The target was a phospho-sugar glycosidase domain-containing protein from Bacillota, possibly a single domain of it. Its site combined a helical stretch of acidic and hydrophobic side chains with neighboring strands and a loop.

Target sequence: MITLNMVDDIIISNCYPSAQELAELKDLDCQLVTFDVQSLIELPKIEKKILFEELHFHRGDINEYMIRSTQSRVKYKGYHFDVLHTPEIIHKGDIVIESSEYGHYAGELQIALKDMKNSGMSNVVGRIKDEEIMILDYIKPWQKFRLREIKESTCCI

Starting minibinder, 66 residues: QRVEIELFGETVEFDPYDPRAVRRFTRRARRGMAARGLSLEKHTSYIELILGAMREMAARQRRAAQ

Co-folded model of the target and the binder:
């Protein structure tokens, strides 16, 4: 089992989209994909915003282990991401927000495509609804997506 | 060119550029999503995502065969 954030999982020379790349993504007439997500822990306000209020893009590098959405690292630069919930195994469909212990990647949102070991620095904050996990296999580079919180108690009278 | 994918644990193989095959797949996928409780507004976006990926796979297979 491979530990999350092992060297060579991601070879990225630039962790931030250029202004031109962002403009090109906004100009795409591409569908928005929405995943329903079960929260796994209580989150600080900023991290809940990252999870459920931000628009995400699949960063277009080749990575068989994770979908990466890197814009939160820029938007929330300077925020300290405490270690909150770091289960030993990250399962396919789990959603990660990297803690500040991971340094440069602090605040990045990731979705696991395979089971992997947690280095102890990656907060598992949510999980994609089981029935939707297979859709992750079809997410293409730069696919726009949102995460929607499952709210169980309020759907009934 | 025919492409193979898994849909809800079942192998499905068809040409993603063939309109009749696409219609059959779409009906099958909608039934599978409905049976699993996926909300109706997601059916179209998920199906389009799968078909887009299959078409990219078919295009890559065609290039590799050249």

All structures and outcomes here were computed, and none was checked by experiment.

Initially, binder I5, L49, I50 and A53 surrounded target Y138, and binder F8 touched target M134. Binder R36, L38, K42 and Y46 met the acidic patch around target E131 and E132. Each step edited the incumbent, the best binder so far.

## Step 1: Positions 36 and 50

R36G with I50V was disfavored by the calculation. Binder R36, in the first helix, had rested against target E131, and I50, in the second, against target Y138. Both edits removed packing surface, and glycine can loosen a helix, but no reliable pose emerged to test either explanation.

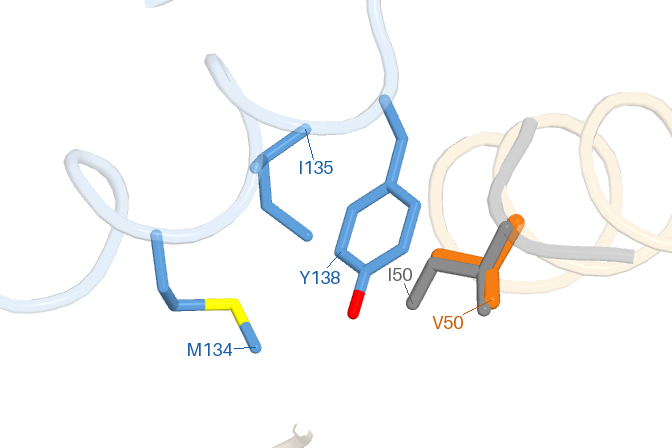
I50V near target M134, I135 and Y138, with the old side chain gray, the new orange and the target blue. Throughout, dashed lines are the polar contacts of just the one model drawn; the description keeps to bonds found in a majority of the models.

## Step 2: Positions 14 and 45

F14L and S45T left predicted binding about the same. Binder position 14, on the second strand, had no lasting target contact either way. Threonine at 45, in the second helix, only grazed target Q31, L32 and V33, much as serine had grazed L32. Neither edit was kept.

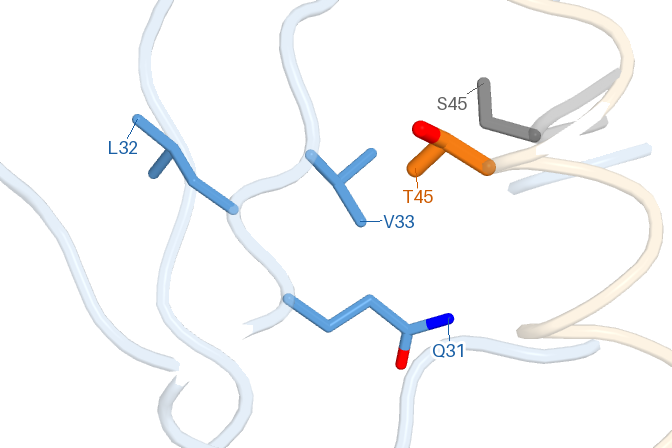
S45T beside target Q31, L32 and V33.

## Step 3: Positions 38 and 48

With L38R and E48L, predicted binding was weaker. Binder L38, in a loop, had lain against target E131 and E132, while E48 lacked steady contact. Arginine might seem suited to glutamates, but their carbon stems also offer nonpolar packing. Without a dependable pose, the cause stayed uncertain.

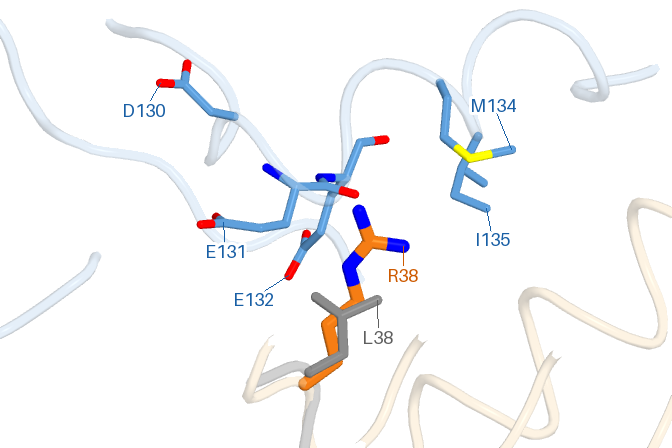
L38R, overlaid on the earlier pose, near target E131 and E132.

## Step 4: Positions 4 and 38

The calculation favored E4W with L38M, which became the incumbent. Binder M38 preserved the packing on target E131 and E132, and position 4 stayed off the interface. Binder G37 gained a backbone hydrogen bond to target K129, though F8 left target M134. Neither edit could be credited separately.

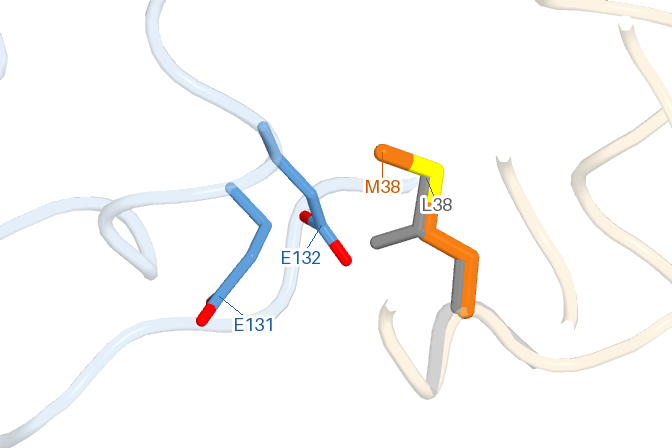
L38M beside target E131 and E132, with the old binder overlaid on the new pose.

## Step 5: Positions 42 and 46

K42Q plus Y46F made predicted binding far weaker. In the second helix, binder K42 had formed salt bridges with target D36 and E132. Binder Y46 had packed on target V33, E132 and I135, hydrogen-bonding to E132 and the T34 backbone. The variant had no trustworthy pose, plausibly because it lacked both the charge and the hydroxyl.

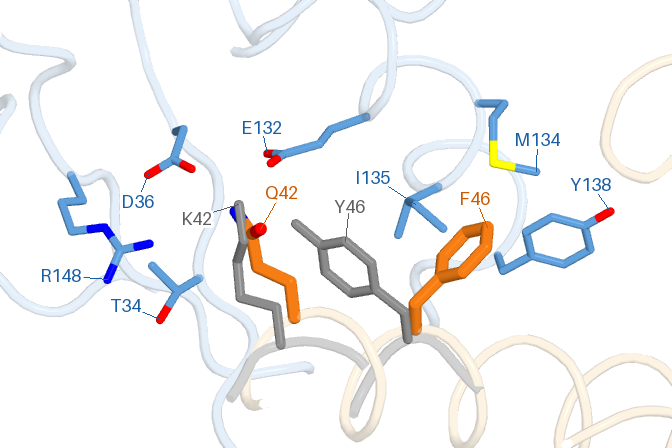
Y46F and K42Q, overlaid on the earlier pose, near target T34, D36, E132 and I135.

## Step 6: Positions 23 and 50

R23H and I50M were disfavored by the calculation. Binder position 23 never engaged the target steadily. M50 reached target I135 as well as Y138, but the pose shifted and binder G37 lost its hydrogen bond. The longer side chain may have displaced the binder.

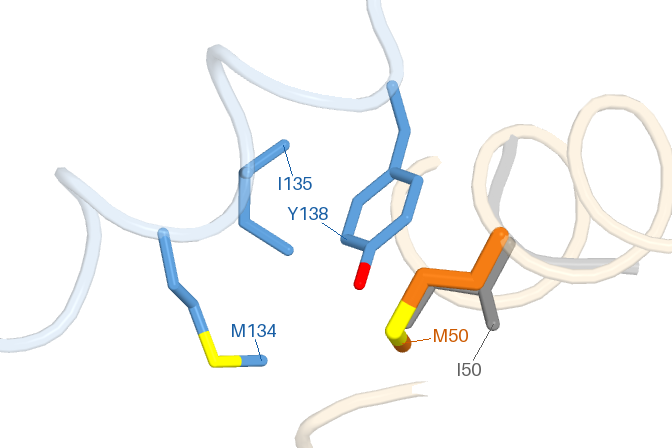
I50M beside target I135 and Y138.

## Step 7: Positions 4, 43 and 45

Predicted binding grew stronger with W4R, H43Q and S45T, and all were carried forward. Binder positions 4 and 43 had no steady contacts, and T45 merely brushed target V33, so the effect was probably indirect. Binder F8 returned to target M134, K42 packed on target E132 again, and Y46 reached target F35, while E41 lost its salt bridge to target R148.

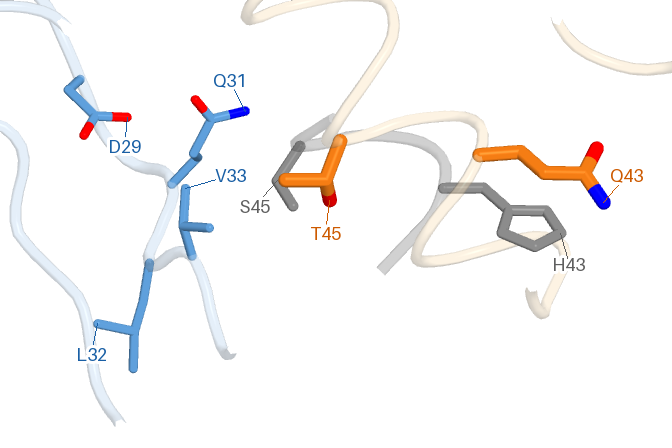
S45T and H43Q, with target D29, Q31, L32 and V33.

## Step 8: Positions 5 and 33

I5S with M33Q was strongly disfavored by the calculation. On the binder's first strand, position 5 traded packing against target Y138 for a hydrogen bond to it. In the first helix, Q33 lost methionine's faint touch on target I135. Losing hydrophobic cover, at the interface or within the binder, probably outweighed the new bond.

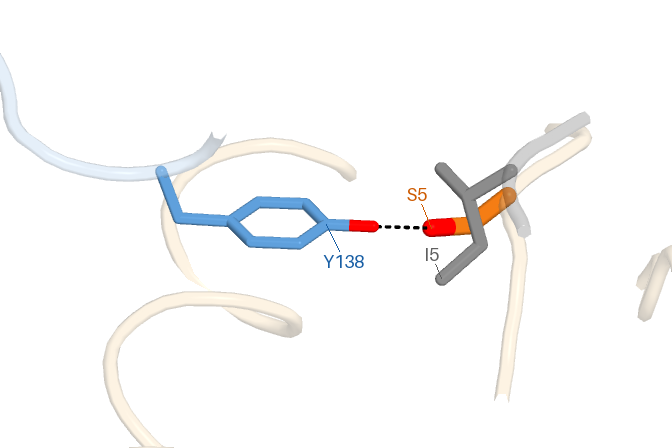
I5S beside target Y138.

## Step 9: Positions 5 and 38

I5V and M38L gave stronger predicted binding and a new incumbent. Binder V5, smaller but still hydrophobic, kept packing on target Y138. Position 38 moved from target E131 to E132, and binder K42 gained a hydrogen bond to the target T34 backbone. Opposite edits at 38 had now each accompanied an improvement, so context or the partner edits evidently mattered.

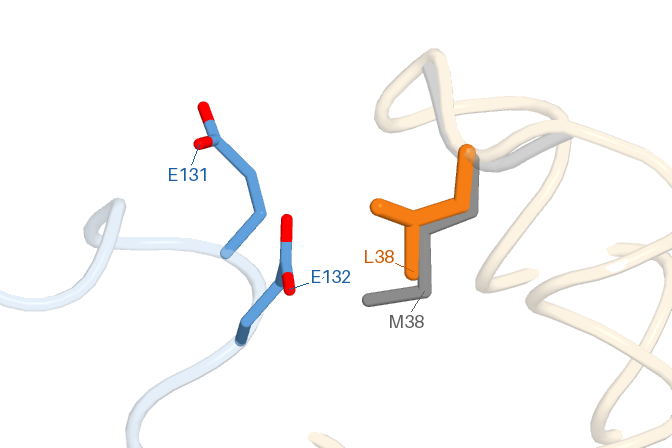
M38L beside target E131 and E132.

## Step 10: Positions 5 and 38

The calculation disfavored V5I with L38V. Binder I5 still met target Y138, but V38 packed on target E131 instead of E132. The pose moved, and binder K42 lost its bond to target T34. Shorter, branched valine may have seated the loop differently, though the reversal at 5 could also have contributed.

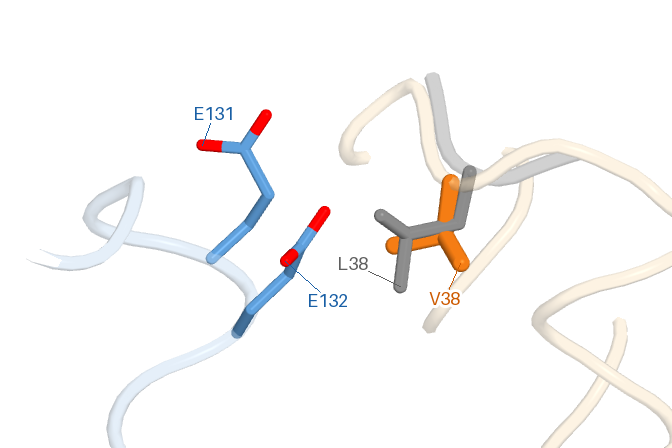
L38V beside target E131 and E132.

## Step 11: Positions 6 and 8

E6P and F8Y made no real difference to predicted binding. Binder P6 retained the backbone hydrogen bond to target Y138, which proline can accept through its carbonyl. Y8, in a loop, stayed on target M134 while adding packing and a hydrogen bond to the backbone at target E131. Binder V5 lost Y138, perhaps offsetting this, and the incumbent stayed.

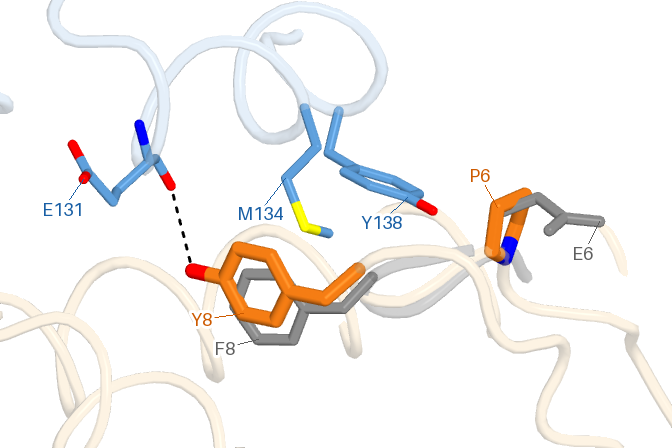
F8Y and E6P near target E131, M134 and Y138.

## Step 12: Positions 8 and 56

Predicted binding was essentially unchanged by F8Y with E56Q, and neither was retained. Binder Y8 again hydrogen-bonded to the target E131 backbone, and Q56 packed on target K140, which glutamate had only skimmed. Polar contacts must repay the cost of displacing water, which may explain the lack of gain.

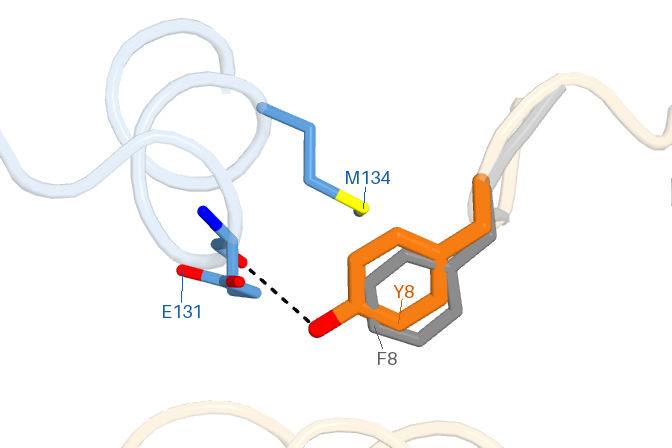
F8Y beside target E131 and M134, with the old binder overlaid on the new pose.

## Step 13: Positions 45 and 53

T45F and A53M produced much weaker predicted binding. Binder F45 only grazed target Q31 and L32, leaving its ring largely unused. M53 kept alanine's contact with target Y138 and extended to K140. Added bulk may have crowded the second helix, although the contacts did not establish this.

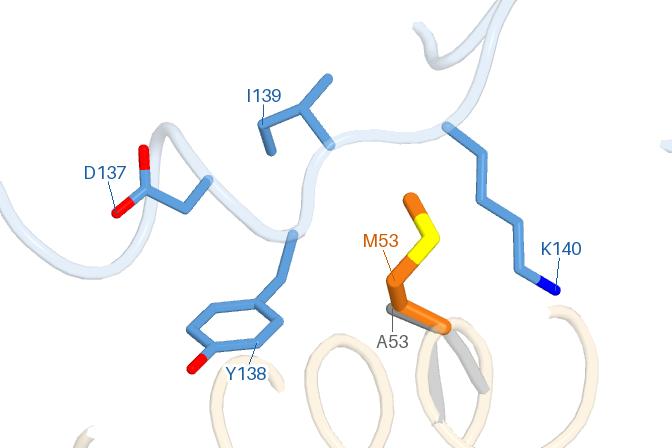
A53M beside target Y138 and K140, with the old binder overlaid on the new pose.

## Step 14: Positions 8 and 50

The calculation heavily disfavored F8Y with I50T. Binder Y8 behaved as in step 12, and T50 still touched target Y138. Since F8Y had twice been tolerated, I50T was the likelier cause: a small polar side chain would cover an aromatic ring less well.

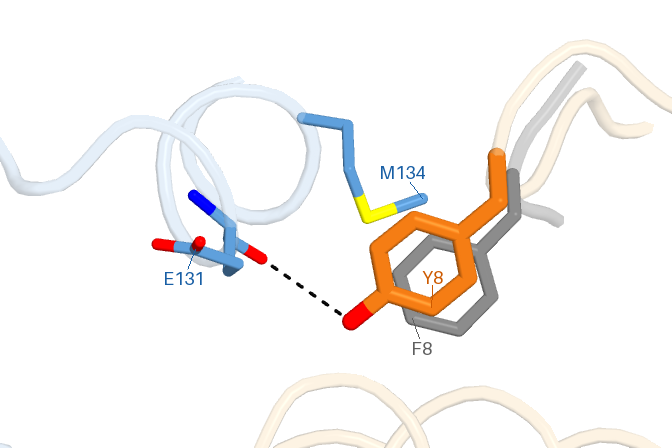
F8Y beside target E131 and M134.

## Step 15: Positions 6 and 46

For E6D with Y46M, predicted binding was weaker. Binder D6 kept the backbone bond to target Y138. M46 packed on target M134, I135 and Y138, giving up F35 and the hydrogen bond to E132. The pose shifted, taking binder V5 and A53 off Y138, which suggested that tyrosine helped position the binder.

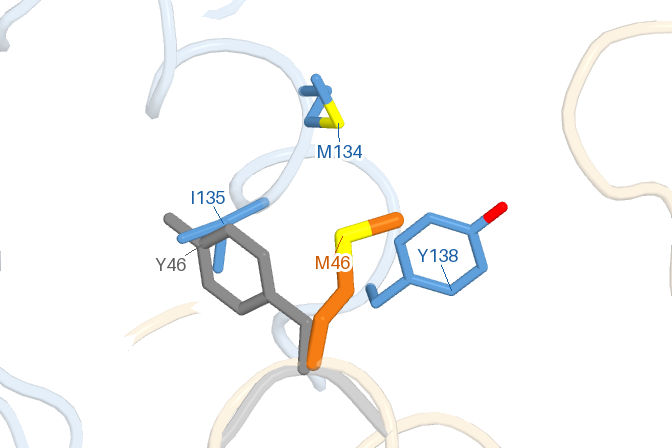
Y46M near target M134, I135 and Y138, with the old binder overlaid on the new pose.

## Step 16: Positions 6, 45 and 60

Together, E6P, T45S and R60E were disfavored by the calculation. Binder P6 preserved the bond to target Y138, S45 gained packing and a backbone hydrogen bond with target Q31, and position 60 stayed clear. Binder K42 lost its bond to target T34, as in step 10, but no single cause stood out.

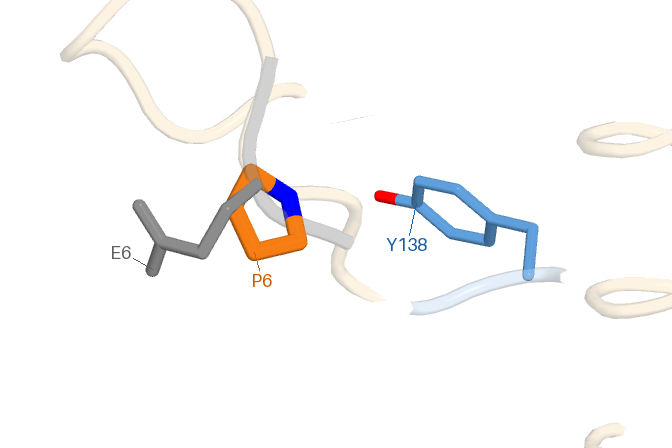
E6P beside target Y138.

## Step 17: Positions 38, 46 and 50

L38M, Y46H and I50L left predicted binding far weaker. Binder H46 still hydrogen-bonded to target E132 and packed on F35 and I135, but no longer on E132. M38 moved from target E132 to E131, and L50 added target I135. Thinner packing around E132 may have mattered despite the surviving bond.

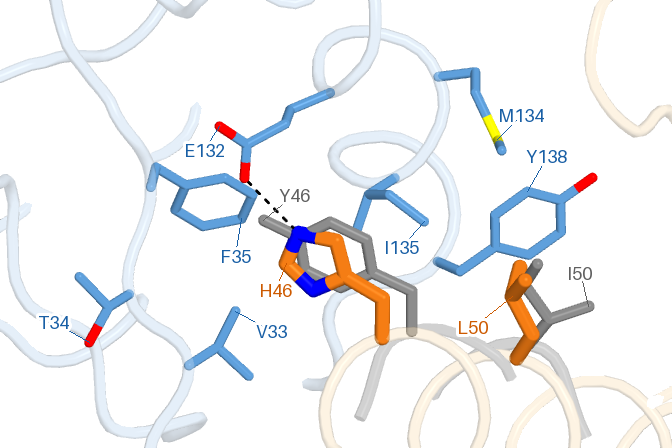
Y46H and I50L near target F35, E132, I135 and Y138.

## Step 18: Positions 36, 38 and 46

R36A, L38I and Y46R were sharply disfavored by the calculation. The original binder side chains had together covered target E131 and E132, with Y46 also reaching F35 and I135. No credible pose remained, so a positive charge at 46 apparently could not compensate.

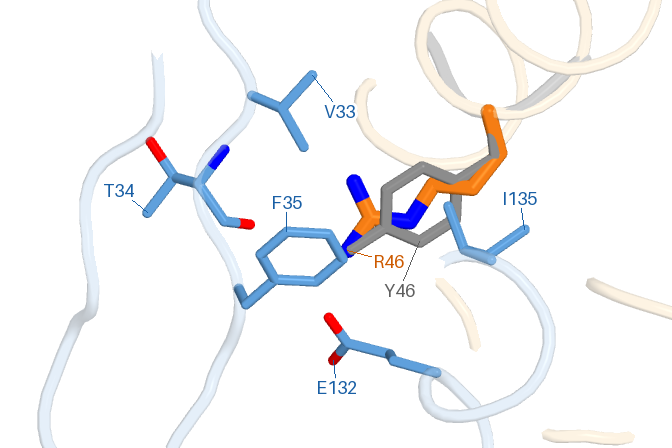
Y46R, overlaid on the earlier pose, near target F35, E132 and I135.

## Step 19: Positions 46 and 57

With Y46N and M57I, predicted binding became much weaker. Binder N46 touched only target I135, losing F35 and E132, while position 57 had no steady contact before or after. Asparagine was probably too short to span tyrosine's site.

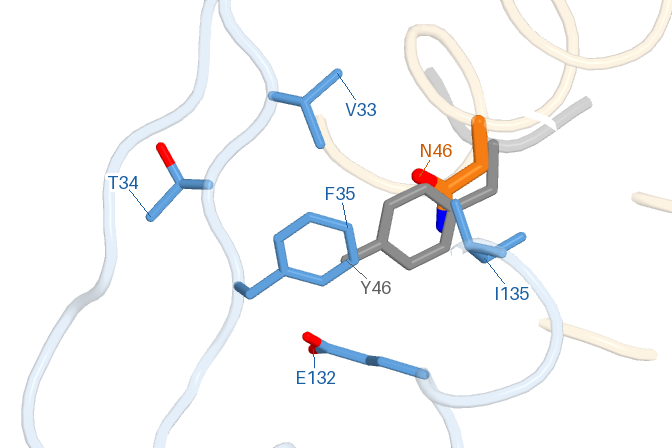
Y46N near target F35, E132 and I135.

## What the predictions favor

The design from step 9 was the overall best, with a confidently modelled interface and far stronger predicted binding than the start. Its net edits were E4R, I5V, H43Q and S45T.

Final sequence: QRVRVELFGETVEFDPYDPRAVRRFTRRARRGMAARGLSLEKQTTYIELILGAMREMAARQRRAAQ

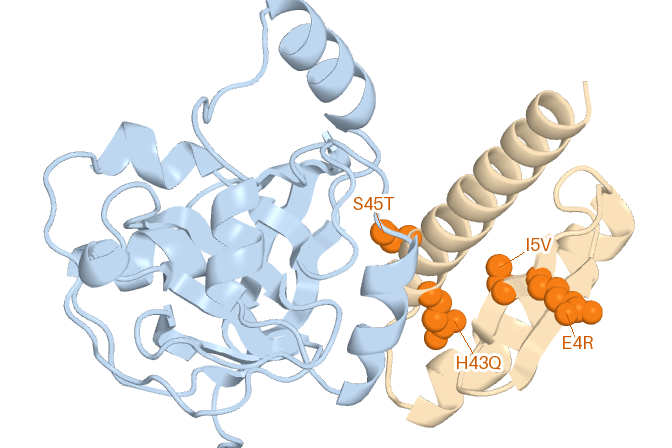
The final complex, target pale blue and binder pale orange, with side chains that differ from the start as orange spheres.

Because edits always came in groups, preferences at single positions were inferences. Around the target's acidic patch, the predictions favored binder Y46, packing on F35, E132 and I135 and hydrogen-bonding to E132. They also favored binder K42 pairing with target D36 and E132, R36 against target E131, and leucine or, in some contexts, methionine at 38.

Around target Y138, they favored hydrophobic binder side chains: valine at 5, isoleucine at 50 and alanine at 53. Binder position 6 contributed through its backbone, and either phenylalanine or tyrosine at 8 covered target M134. The edits to avoid were those replacing Y46 or I50, removing the charge at 42, making 5 polar, or adding bulk at 45 and 53 together.